# Side-chain edits in a minibinder against ClpS

The target is bacterial ClpS, the adapter protein that delivers substrates to the ATP-dependent Clp protease.

Target sequence: MGAPDQDNGFTGQSGVGTRTAPSTRLRLTPPSLWKVILHNDDFTTRDFVVQILTSVFRKPEAEAVRIMMDVHRKGTGVAGIYPYDVADTKVAQVRTLAEAREFPLLCTLEPEA

The site combines loops, helices and short strands, with both charged and nonpolar side chains. The binder is an 83-residue, largely helical minibinder.

Starting binder sequence: MAAEIDALFAEGERKFRGAPRLLRRLRRFHPVWYRHRDKLRAGEFVPRSTMRFIIMLVRVLLRIHRRLRAAGIPEDIENDDTL

Backbone model:
């Protein structure tokens, strides 16, 4: 009975954990950077999106307007690129602000590469 | 609270039958929720902020729908300041 790939050494066995060291918990190299993506909709105002980009993502106003126009015309725009924990915090900040204005603004994360 | 989110989507599907823009927007959220629900079922980490985001999105659509019906306004009215 040939079991080609044996080692699911899952149960947290330290013997497996020493094979490849630092990222054994995930088995994969997690992406270092994540894109925060804004998606268009017919309910959220353009001015609100510019305000989000300047206040949460710290974009200069001219760049915030360009990103907003990408969202409006192309369907999506990249609001910023950050390490995961920072990117996730930015998404939560967008949610709080959109909720306060009752805008159904979709904001997602994706790995940069 | 996966059951709460599923119930919100079911309510939206029922209420938006005559509101195609709202229904289309709701259905854009389905694959986002389904992927995170699959992660939860697999025991993978899903940030609580993600689940709160999905709840907020569906509840906002339900509120928009209620306002439009109460005012007698079709959901298809465009204005030029929207995203």
């Amino acid at each position: 009975m040939g079991a080609p790939d044996q080692d699911n050494g899952f149960t947290g066995q330290s013997g497996v954990g020493t094979r490849t060291a630092p990222s054994t918990r995930l088995r994969l190299t997690p992406p270092s950077l994540w894109k925060v993506i804004l998606h268009n909709d017919d309910f959220t105002t353009r001015d609100f999106v510019v305000q989000i980009l300047t206040s949460v993502f710290r974009k200069p106003e001219a760049e915030a307007v360009r990103i907003m126009m990408d969202v409006h015309r192309k369907g999506t725009g990249v609001a910023g690129i950050y390490p995961y924990d920072v990117a996730d915090t930015k998404v939560a900040q967008v949610r709080t602000l959109a909720e306060a204005r009752e805008f159904p603004l979709l904001c997602t994360l994706e790995p940069e590469a | 609270m996966a059951a709460e989110i599923d119930a919100l989507f079911a309510e939206g599907e029922r209420k938006f039958r005559g509101a195609p823009r709202l229904l289309r927007r709701l259905r854009r959220f389905h694959p986002v929720w389904y992927r995170h629900r699959d992660k939860l079922r697999a025991g993978e980490f899903v940030p609580r902020s993600t689940m709160r985001f999905i709840i907020m999105l569906v509840r906002v659509l339900l509120r928009i729908h209620r306002r439009l019906r109460a005012a007698g306004i079709p959901e298809d009215i465009e204005n030029d300041d929207t995203l």

Every structure here is computed, and every gain, loss or unchanged result is an estimate rather than a measurement. Each round edits the template, meaning the best design so far, and is compared with it. Edits always refer to the binder, and they carry forward only when a variant becomes the new template.

## Round 1: F29W, L57I, V60D, L83Q

What happens when F29W in helix 2, L57I and V60D in helix 3, and the terminal L83Q arrive together?

Prediction: A large loss, with no reliably modelled complex. In the template, binder Phe29, Leu57 and Val60 cover the target around Pro104 and Leu106, while binder Leu83 nestles against target Val49, Met68 and Val71. Putting aspartate and glutamine on such nonpolar surfaces is plausibly costly, but no single edit can be blamed.

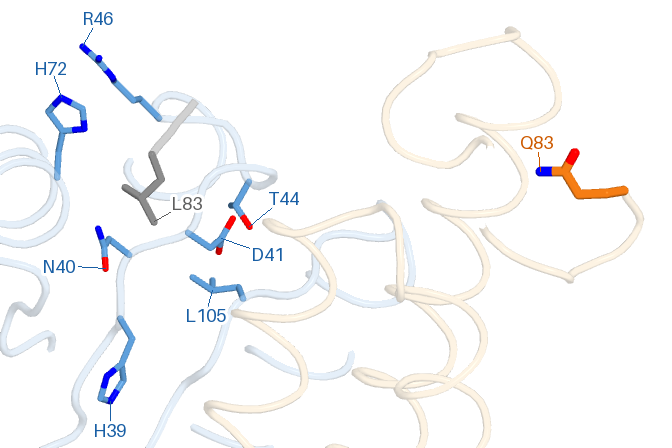
L83Q laid onto the earlier pose near target His39, Asn40, Thr44 and His72, with the old side chain gray, the new one orange and target residues blue. Only one of the repeated predictions is pictured each time, with dashes for its possible hydrogen bonds; the text follows the consensus of the predictions, so the two can differ.

## Round 2: R63Y

How does R63Y, in helix 3, compare with the template?

Prediction: It ranks worse. Binder Arg63 forms a salt bridge with target Glu102. Tyrosine lies against that glutamate and hydrogen-bonds to it, but this neutral pairing seems an incomplete substitute here.

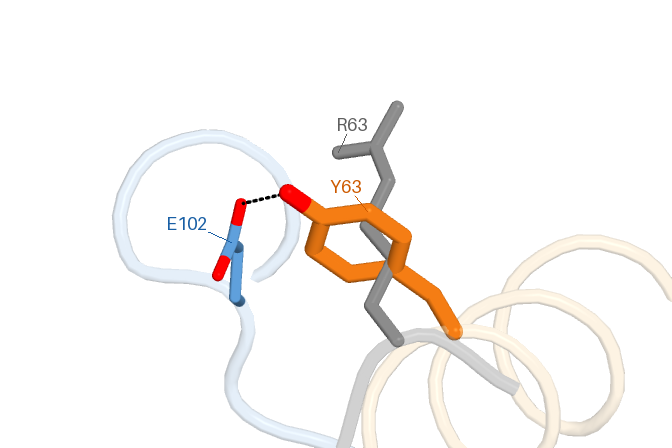
R63Y beside target Glu102.

## Round 3: M56H

What does M56H do in the middle of helix 3?

Prediction: It is expected to hurt. Binder Met56 rests on target Arg95 and Glu99. Histidine keeps these partners, adds target Ala98 and hydrogen-bonds to the backbone of target Phe103. However, binder Arg63 loses its salt bridge, and binder Arg21 its hydrogen bond to the backbone of target Asp42. The rigid ring may disturb the wider fit.

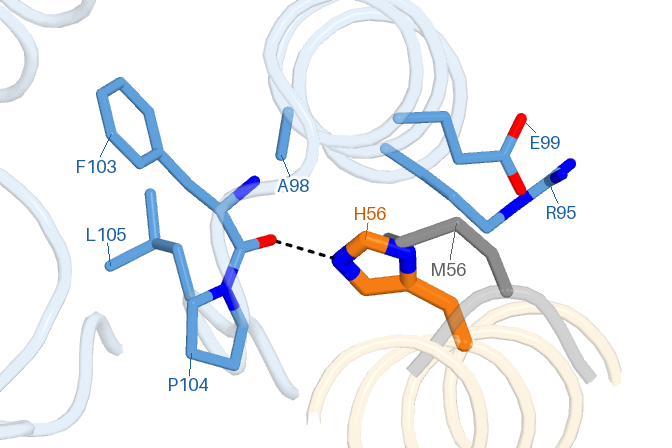
M56H with target Arg95, Ala98, Glu99 and Phe103.

## Round 4: T82E

How does the design respond to T82E in its tail?

Prediction: The ranking holds about level. Binder Thr82 touches target Asp42 and Phe43. Glutamate gives up the phenylalanine contact and brings like charge near the aspartate, which loses its salt bridge to binder Arg21. The tail's backbone hydrogen bond to target Arg46 survives and may matter more than this side chain.

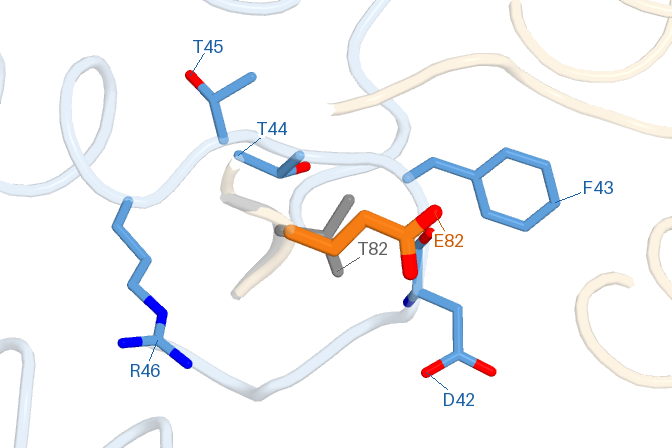
T82E near target Asp42, Phe43 and Arg46.

## Round 5: S49Y, R52F, F53I, R63E

What follows from combining S49Y, R52F, F53I and R63E along helix 3?

Prediction: The variant ranks far worse and cannot be placed with confidence. In the template, binder Ser49 only grazes the target, Arg52 leans on target Arg95, and binder Phe53 covers a patch including target Val91, Val94 and Leu105. Redistributing bulk here while reversing a charge opposite target Glu102 could spoil the fit, though the effects cannot be separated.

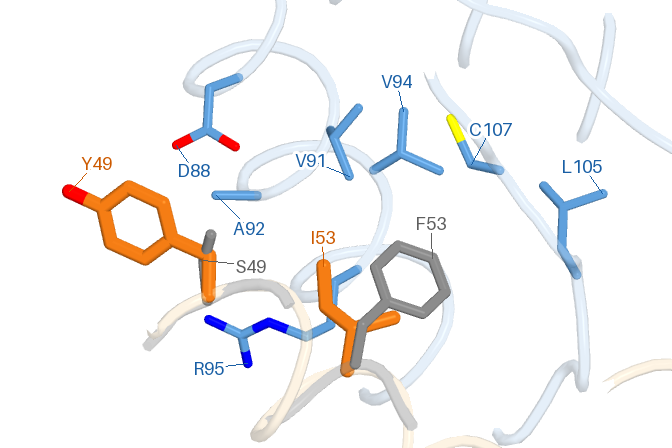
F53I and S49Y laid onto the earlier pose, near target Asp88, Val91, Arg95 and Cys107.

## Round 6: R28L, F53W, I64R, L83G

Where does a variant carrying R28L, F53W, I64R and L83G rank?

Prediction: Far below the template, with no dependable binding geometry. Binder Arg28 has no lasting contact to lose, but the other edits enlarge the ring at position 53, put charge where binder Ile64 meets target Phe43, and remove the terminal side chain. Any of these might disrupt nonpolar packing.

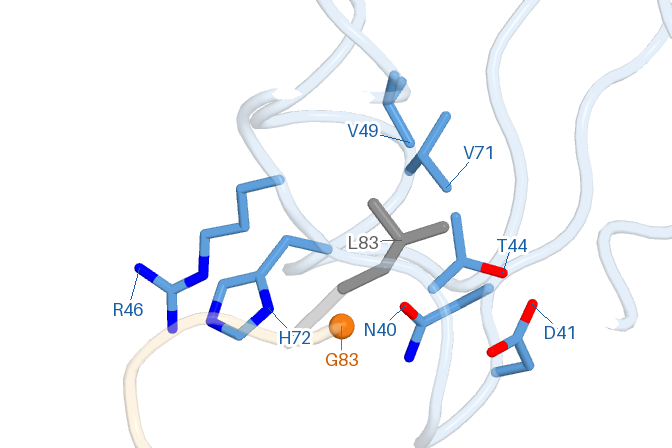
L83G with target Thr44, Val49, Val71 and His72.

## Round 7: L57A

What is the effect of shortening a helix 3 side chain with L57A?

Prediction: A large predicted gain, and L57A enters the template. Binder Leu57 sits against target Pro104 and Leu106. Alanine retains the proline contact, and binder Leu61 now reaches target Phe43. A small, helix-favoring residue probably lets the helix settle more comfortably against this target loop.

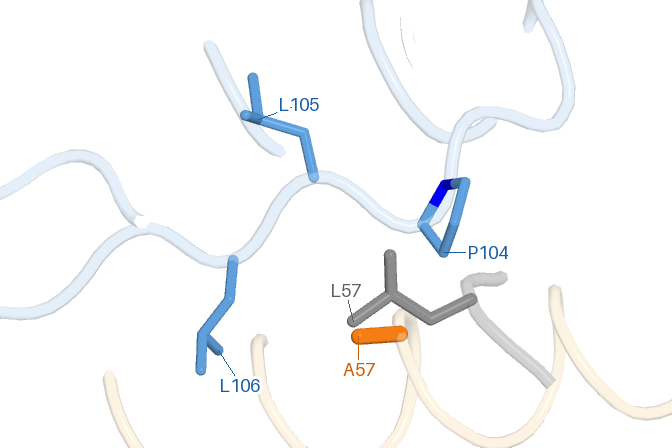
L57A beside target Pro104, Leu105 and Leu106.

## Round 8: R21D

How does the charge reversal R21D in helix 2 fare?

Prediction: It underperforms in silico. Binder Arg21 makes a salt bridge with target Asp42, hydrogen-bonds to its backbone and lies against target Phe43. Aspartate holds no consistent contact, probably because it is short and repelled by this acidic loop.

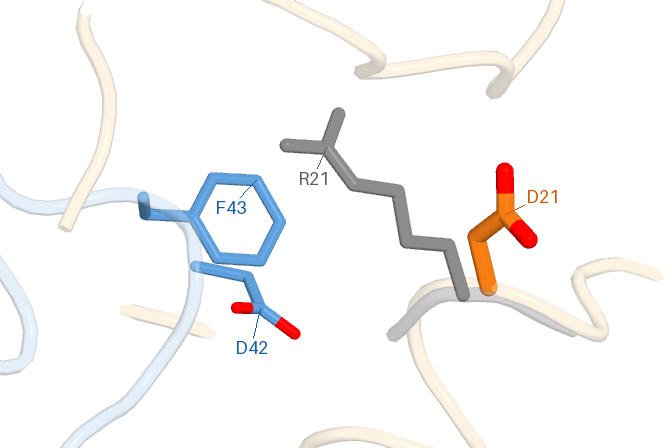
R21D with target Asp42 and Phe43.

## Round 9: F45L

What comes of F45L, in the loop before helix 3?

Prediction: A loss is predicted. Binder Phe45 contacts target Val16, Trp34 and Tyr84. Leucine keeps none of these steadily, and binder Pro47 also parts from target Trp34. This aromatic patch appears to suit the reach and flat face of a ring.

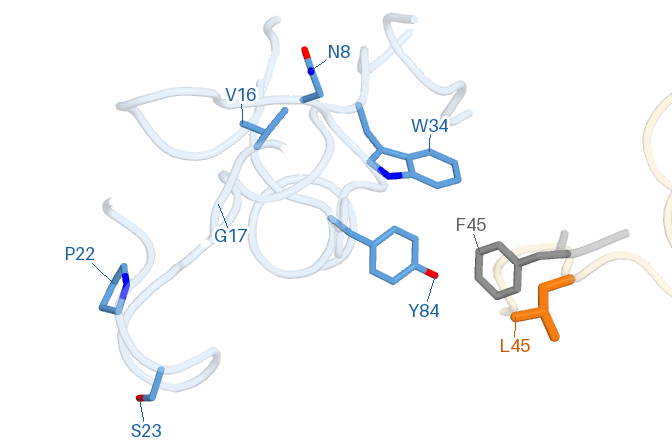
F45L near target Val16, Trp34 and Tyr84.

## Round 10: L83K

What happens when L83K places lysine at the end of the chain?

Prediction: The design ranks worse. Besides its nonpolar contacts with target Val49, Met68 and Val71, binder Leu83 uses its backbone to hydrogen-bond with target Thr44 and His72. Lysine disengages, and binder Asp81 loses its backbone pairing with target Arg46. The cost of burying a charge likely loosens the tail.

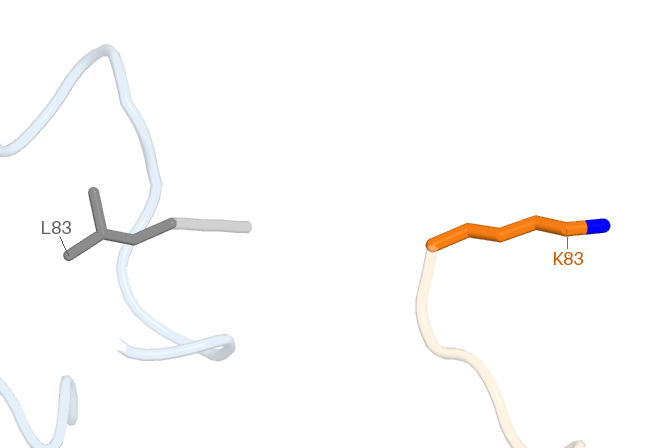
L83K, with the old binder laid onto the new pose and no target residue close enough to draw.

## Round 11: R25T

How does R25T in helix 2 affect the ranking?

Prediction: It outperforms the template in silico and is carried forward. Binder Arg25 forms a salt bridge with target Asp42 and a hydrogen bond to the backbone of target Asn40. Threonine instead bonds to the backbone of target Asp42. Binder Arg28, Phe29 and Val32 gain contacts with target Asn40, Asp41 and His39, respectively, suggesting that the shorter side chain lets helix 2 lie closer.

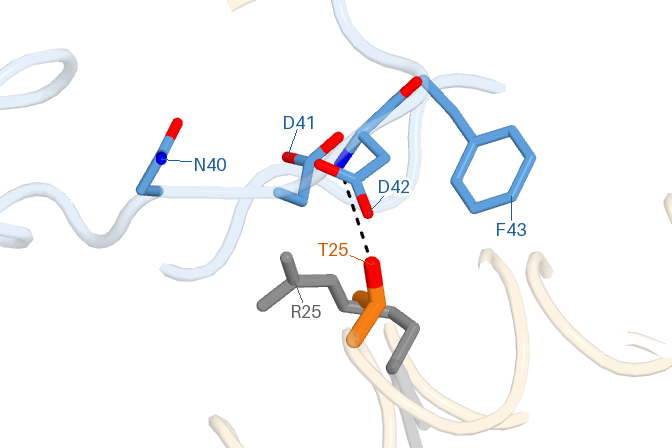
R25T alongside target Asn40, Asp41, Asp42 and Phe43.

## Round 12: S49V

What does S49V do near the start of helix 3?

Prediction: Essentially no change. Binder Ser49 hydrogen-bonds to target Asp88, whereas valine presses against target Asp88, Val91 and Ala92. The added packing seems to balance the lost hydrogen bond.

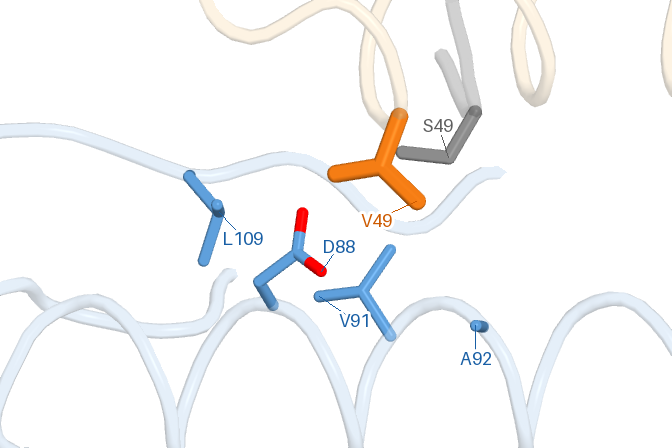
S49V with target Asp88, Val91, Ala92 and Leu109.

## Round 13: A3E

Where does A3E, in helix 1, leave the design?

Prediction: About where it was. Neither alanine nor glutamate engages the target consistently, which fits a position away from the interface.

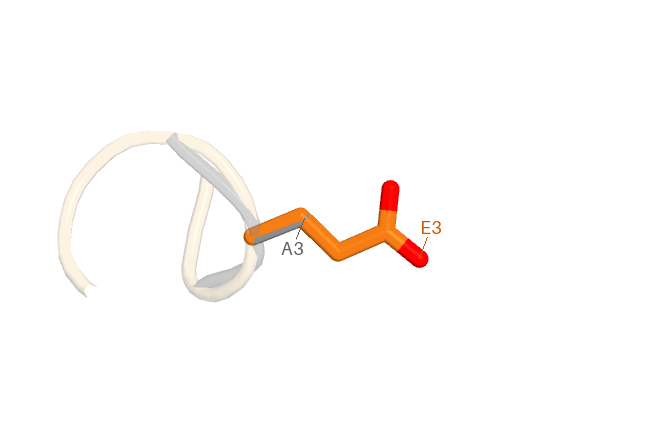
A3E, with no target residue near enough to draw.

## Round 14: F29Y

What results from adding a hydroxyl to helix 2 through F29Y?

Prediction: The variant roughly ties with the template. Binder Phe29 touches target Asp41 and Leu106. Tyrosine stays on the leucine and hydrogen-bonds to the backbone of target Pro104 and Leu106, while binder Ala57 loses contact with that leucine. The new bonds may only repay the cost of taking the hydroxyl out of water.

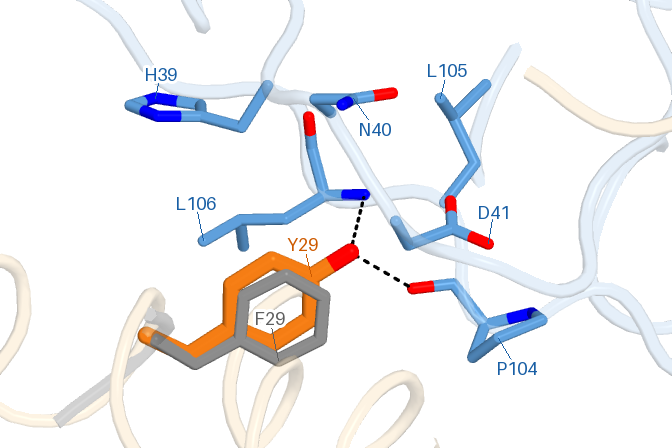
F29Y near target Asp41, Pro104 and Leu106.

## Round 15: R28Q, F29S, G43M, T50S

How do R28Q and F29S in helix 2, G43M in a loop and T50S in helix 3 perform together?

Prediction: The set is expected to hurt. Binder Gln28 and Ser29 only brush target Asn40 and Leu106, where their predecessors packed, and binder Thr25 loses its hydrogen bond to the target backbone. Binder Met43 stays clear of the interface, while Ser50 remains on target Thr108 and adds a bond to the backbone of target Leu109. Thinner packing along helix 2 is a plausible cause, though no edit is isolated.

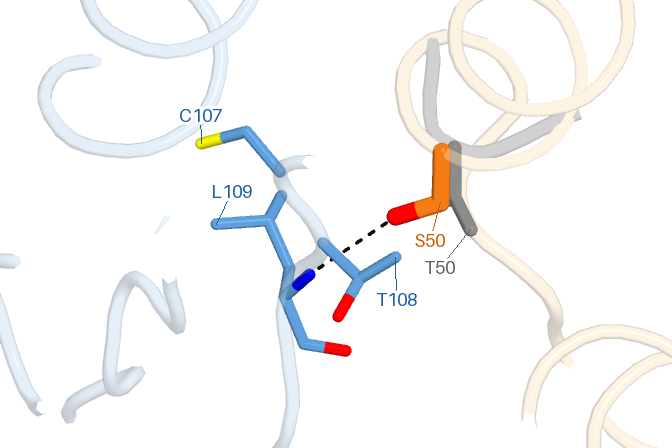
T50S beside target Cys107, Thr108 and Leu109.

## Round 16: Y34L, S49V, F53S, E75D

How do Y34L in helix 2, S49V and F53S in helix 3 and E75D in the tail perform together?

Prediction: The set is expected to help, and all four edits join the template. Binder Ser53 trades the broad packing of phenylalanine for a hydrogen bond to the backbone of target Cys107. Binder Val49 meets target Asp88, Val91, Ala92 and Leu109, while binder Leu34 and Asp75 make little or no contact. Elsewhere, binder Arg63 gains a salt bridge with target Glu99.

S49V alone was neutral, so the gain appears to need at least one companion edit. Less bulk at position 53 may help seat the helix, but F53S is never tested alone.

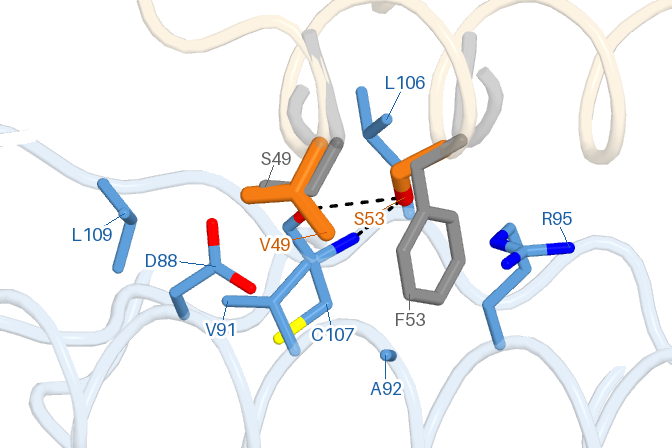
F53S and S49V with target Asp88, Val91, Cys107 and Leu109.

## Round 17: R67K

What does R67K change, late in helix 3?

Prediction: Little, as the two designs rank alike. Lysine preserves the salt bridge that binder Arg67 makes with target Glu102, although binder Arg63 loses its link to target Glu99. Either positive side chain seems adequate.

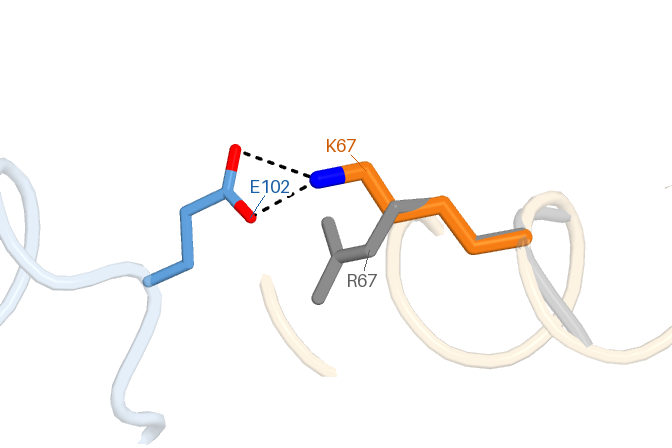
R67K next to target Glu102.

## Round 18: R21L, R63E, D80S, D81L

What is the net effect of the helix edits R21L and R63E with the tail edits D80S and D81L?

Prediction: Neither a clear gain nor a clear loss. Binder Leu21 rests on target Asp42 and Phe43 as arginine does, and binder Ser80 and Leu81 both bond to target Arg46 through their backbones. Binder Glu63 gives up the salt bridges and faces the like charge of target Glu102. The contacts do not explain why this carries no net penalty.

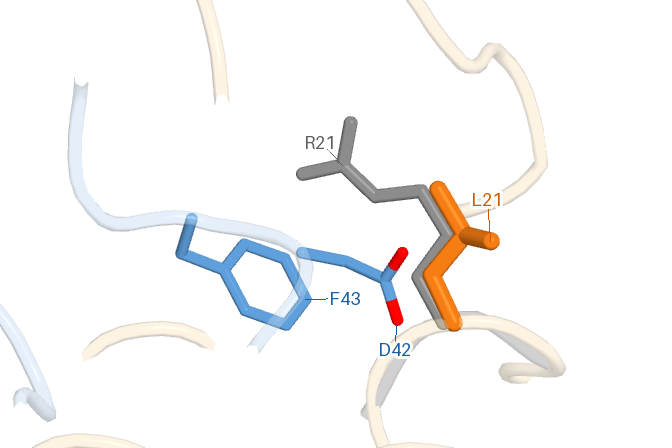
R21L beside target Asp42 and Phe43.

## Round 19: R21W

How does R21W, a bulky aromatic edit in helix 2, compare?

Prediction: It ranks on a par with the template. Binder Arg21 now simply lies against target Asp42 and Phe43, without its earlier salt bridge, and tryptophan does the same. Covering this surface appears sufficient.

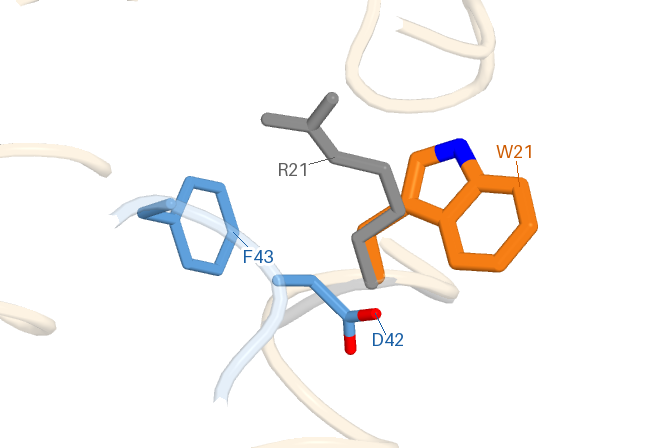
R21W against target Asp42 and Phe43.

## The final design

The best design is the round 16 variant, which carries R25T, Y34L, S49V, F53S, L57A and E75D. It ranks far better than the start, and its interface is predicted with confidence.

Final binder sequence: MAAEIDALFAEGERKFRGAPRLLRTLRRFHPVWLRHRDKLRAGEFVPRVTMRSIIMAVRVLLRIHRRLRAAGIPDDIENDDTL

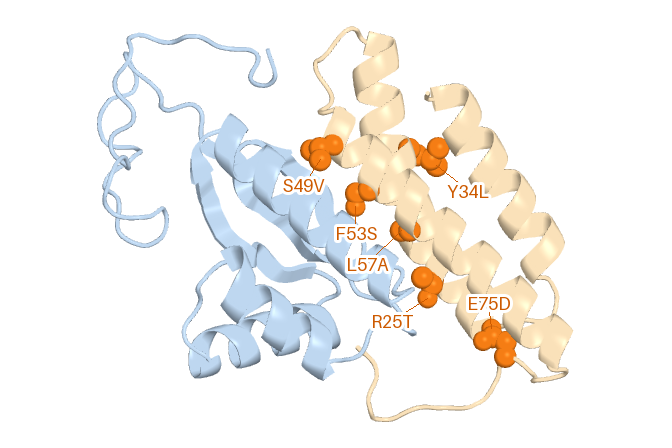
The whole final complex, with the target pale blue, the binder pale orange and side chains that differ from the start as orange spheres.

## What ClpS wants from a binder

The predictions favor small side chains where the binder's helices meet the target's loops: alanine at binder position 57 against target Pro104, and threonine at 25 beside target Asp41 and Asp42. Binder Ser53 and Val49 also fit, though their gain is seen only within a combined set of edits.

Around these, the models favor substantial nonpolar groups. Binder position 45 prefers phenylalanine to leucine against target Trp34 and Tyr84, position 29 accepts phenylalanine or tyrosine on target Leu106, and Leu83 holds the tail against target Val49, Met68 and Val71. Binder positions 81 and 82 bond to target Arg46 through their backbones and tolerate the replacements tried.

Positive side chains at binder positions 63 and 67 complement target Glu102, although one combined variant absorbs a charge reversal at 63. Binder position 21 accepts arginine, tryptophan or, in combination, leucine over target Phe43.

The predictions argue against aspartate at binder position 21, histidine at 56, tyrosine at 63 and lysine at 83. They also caution against choosing an edit merely because it adds a hydrogen bond, since the fit of the surrounding interface appears to matter more.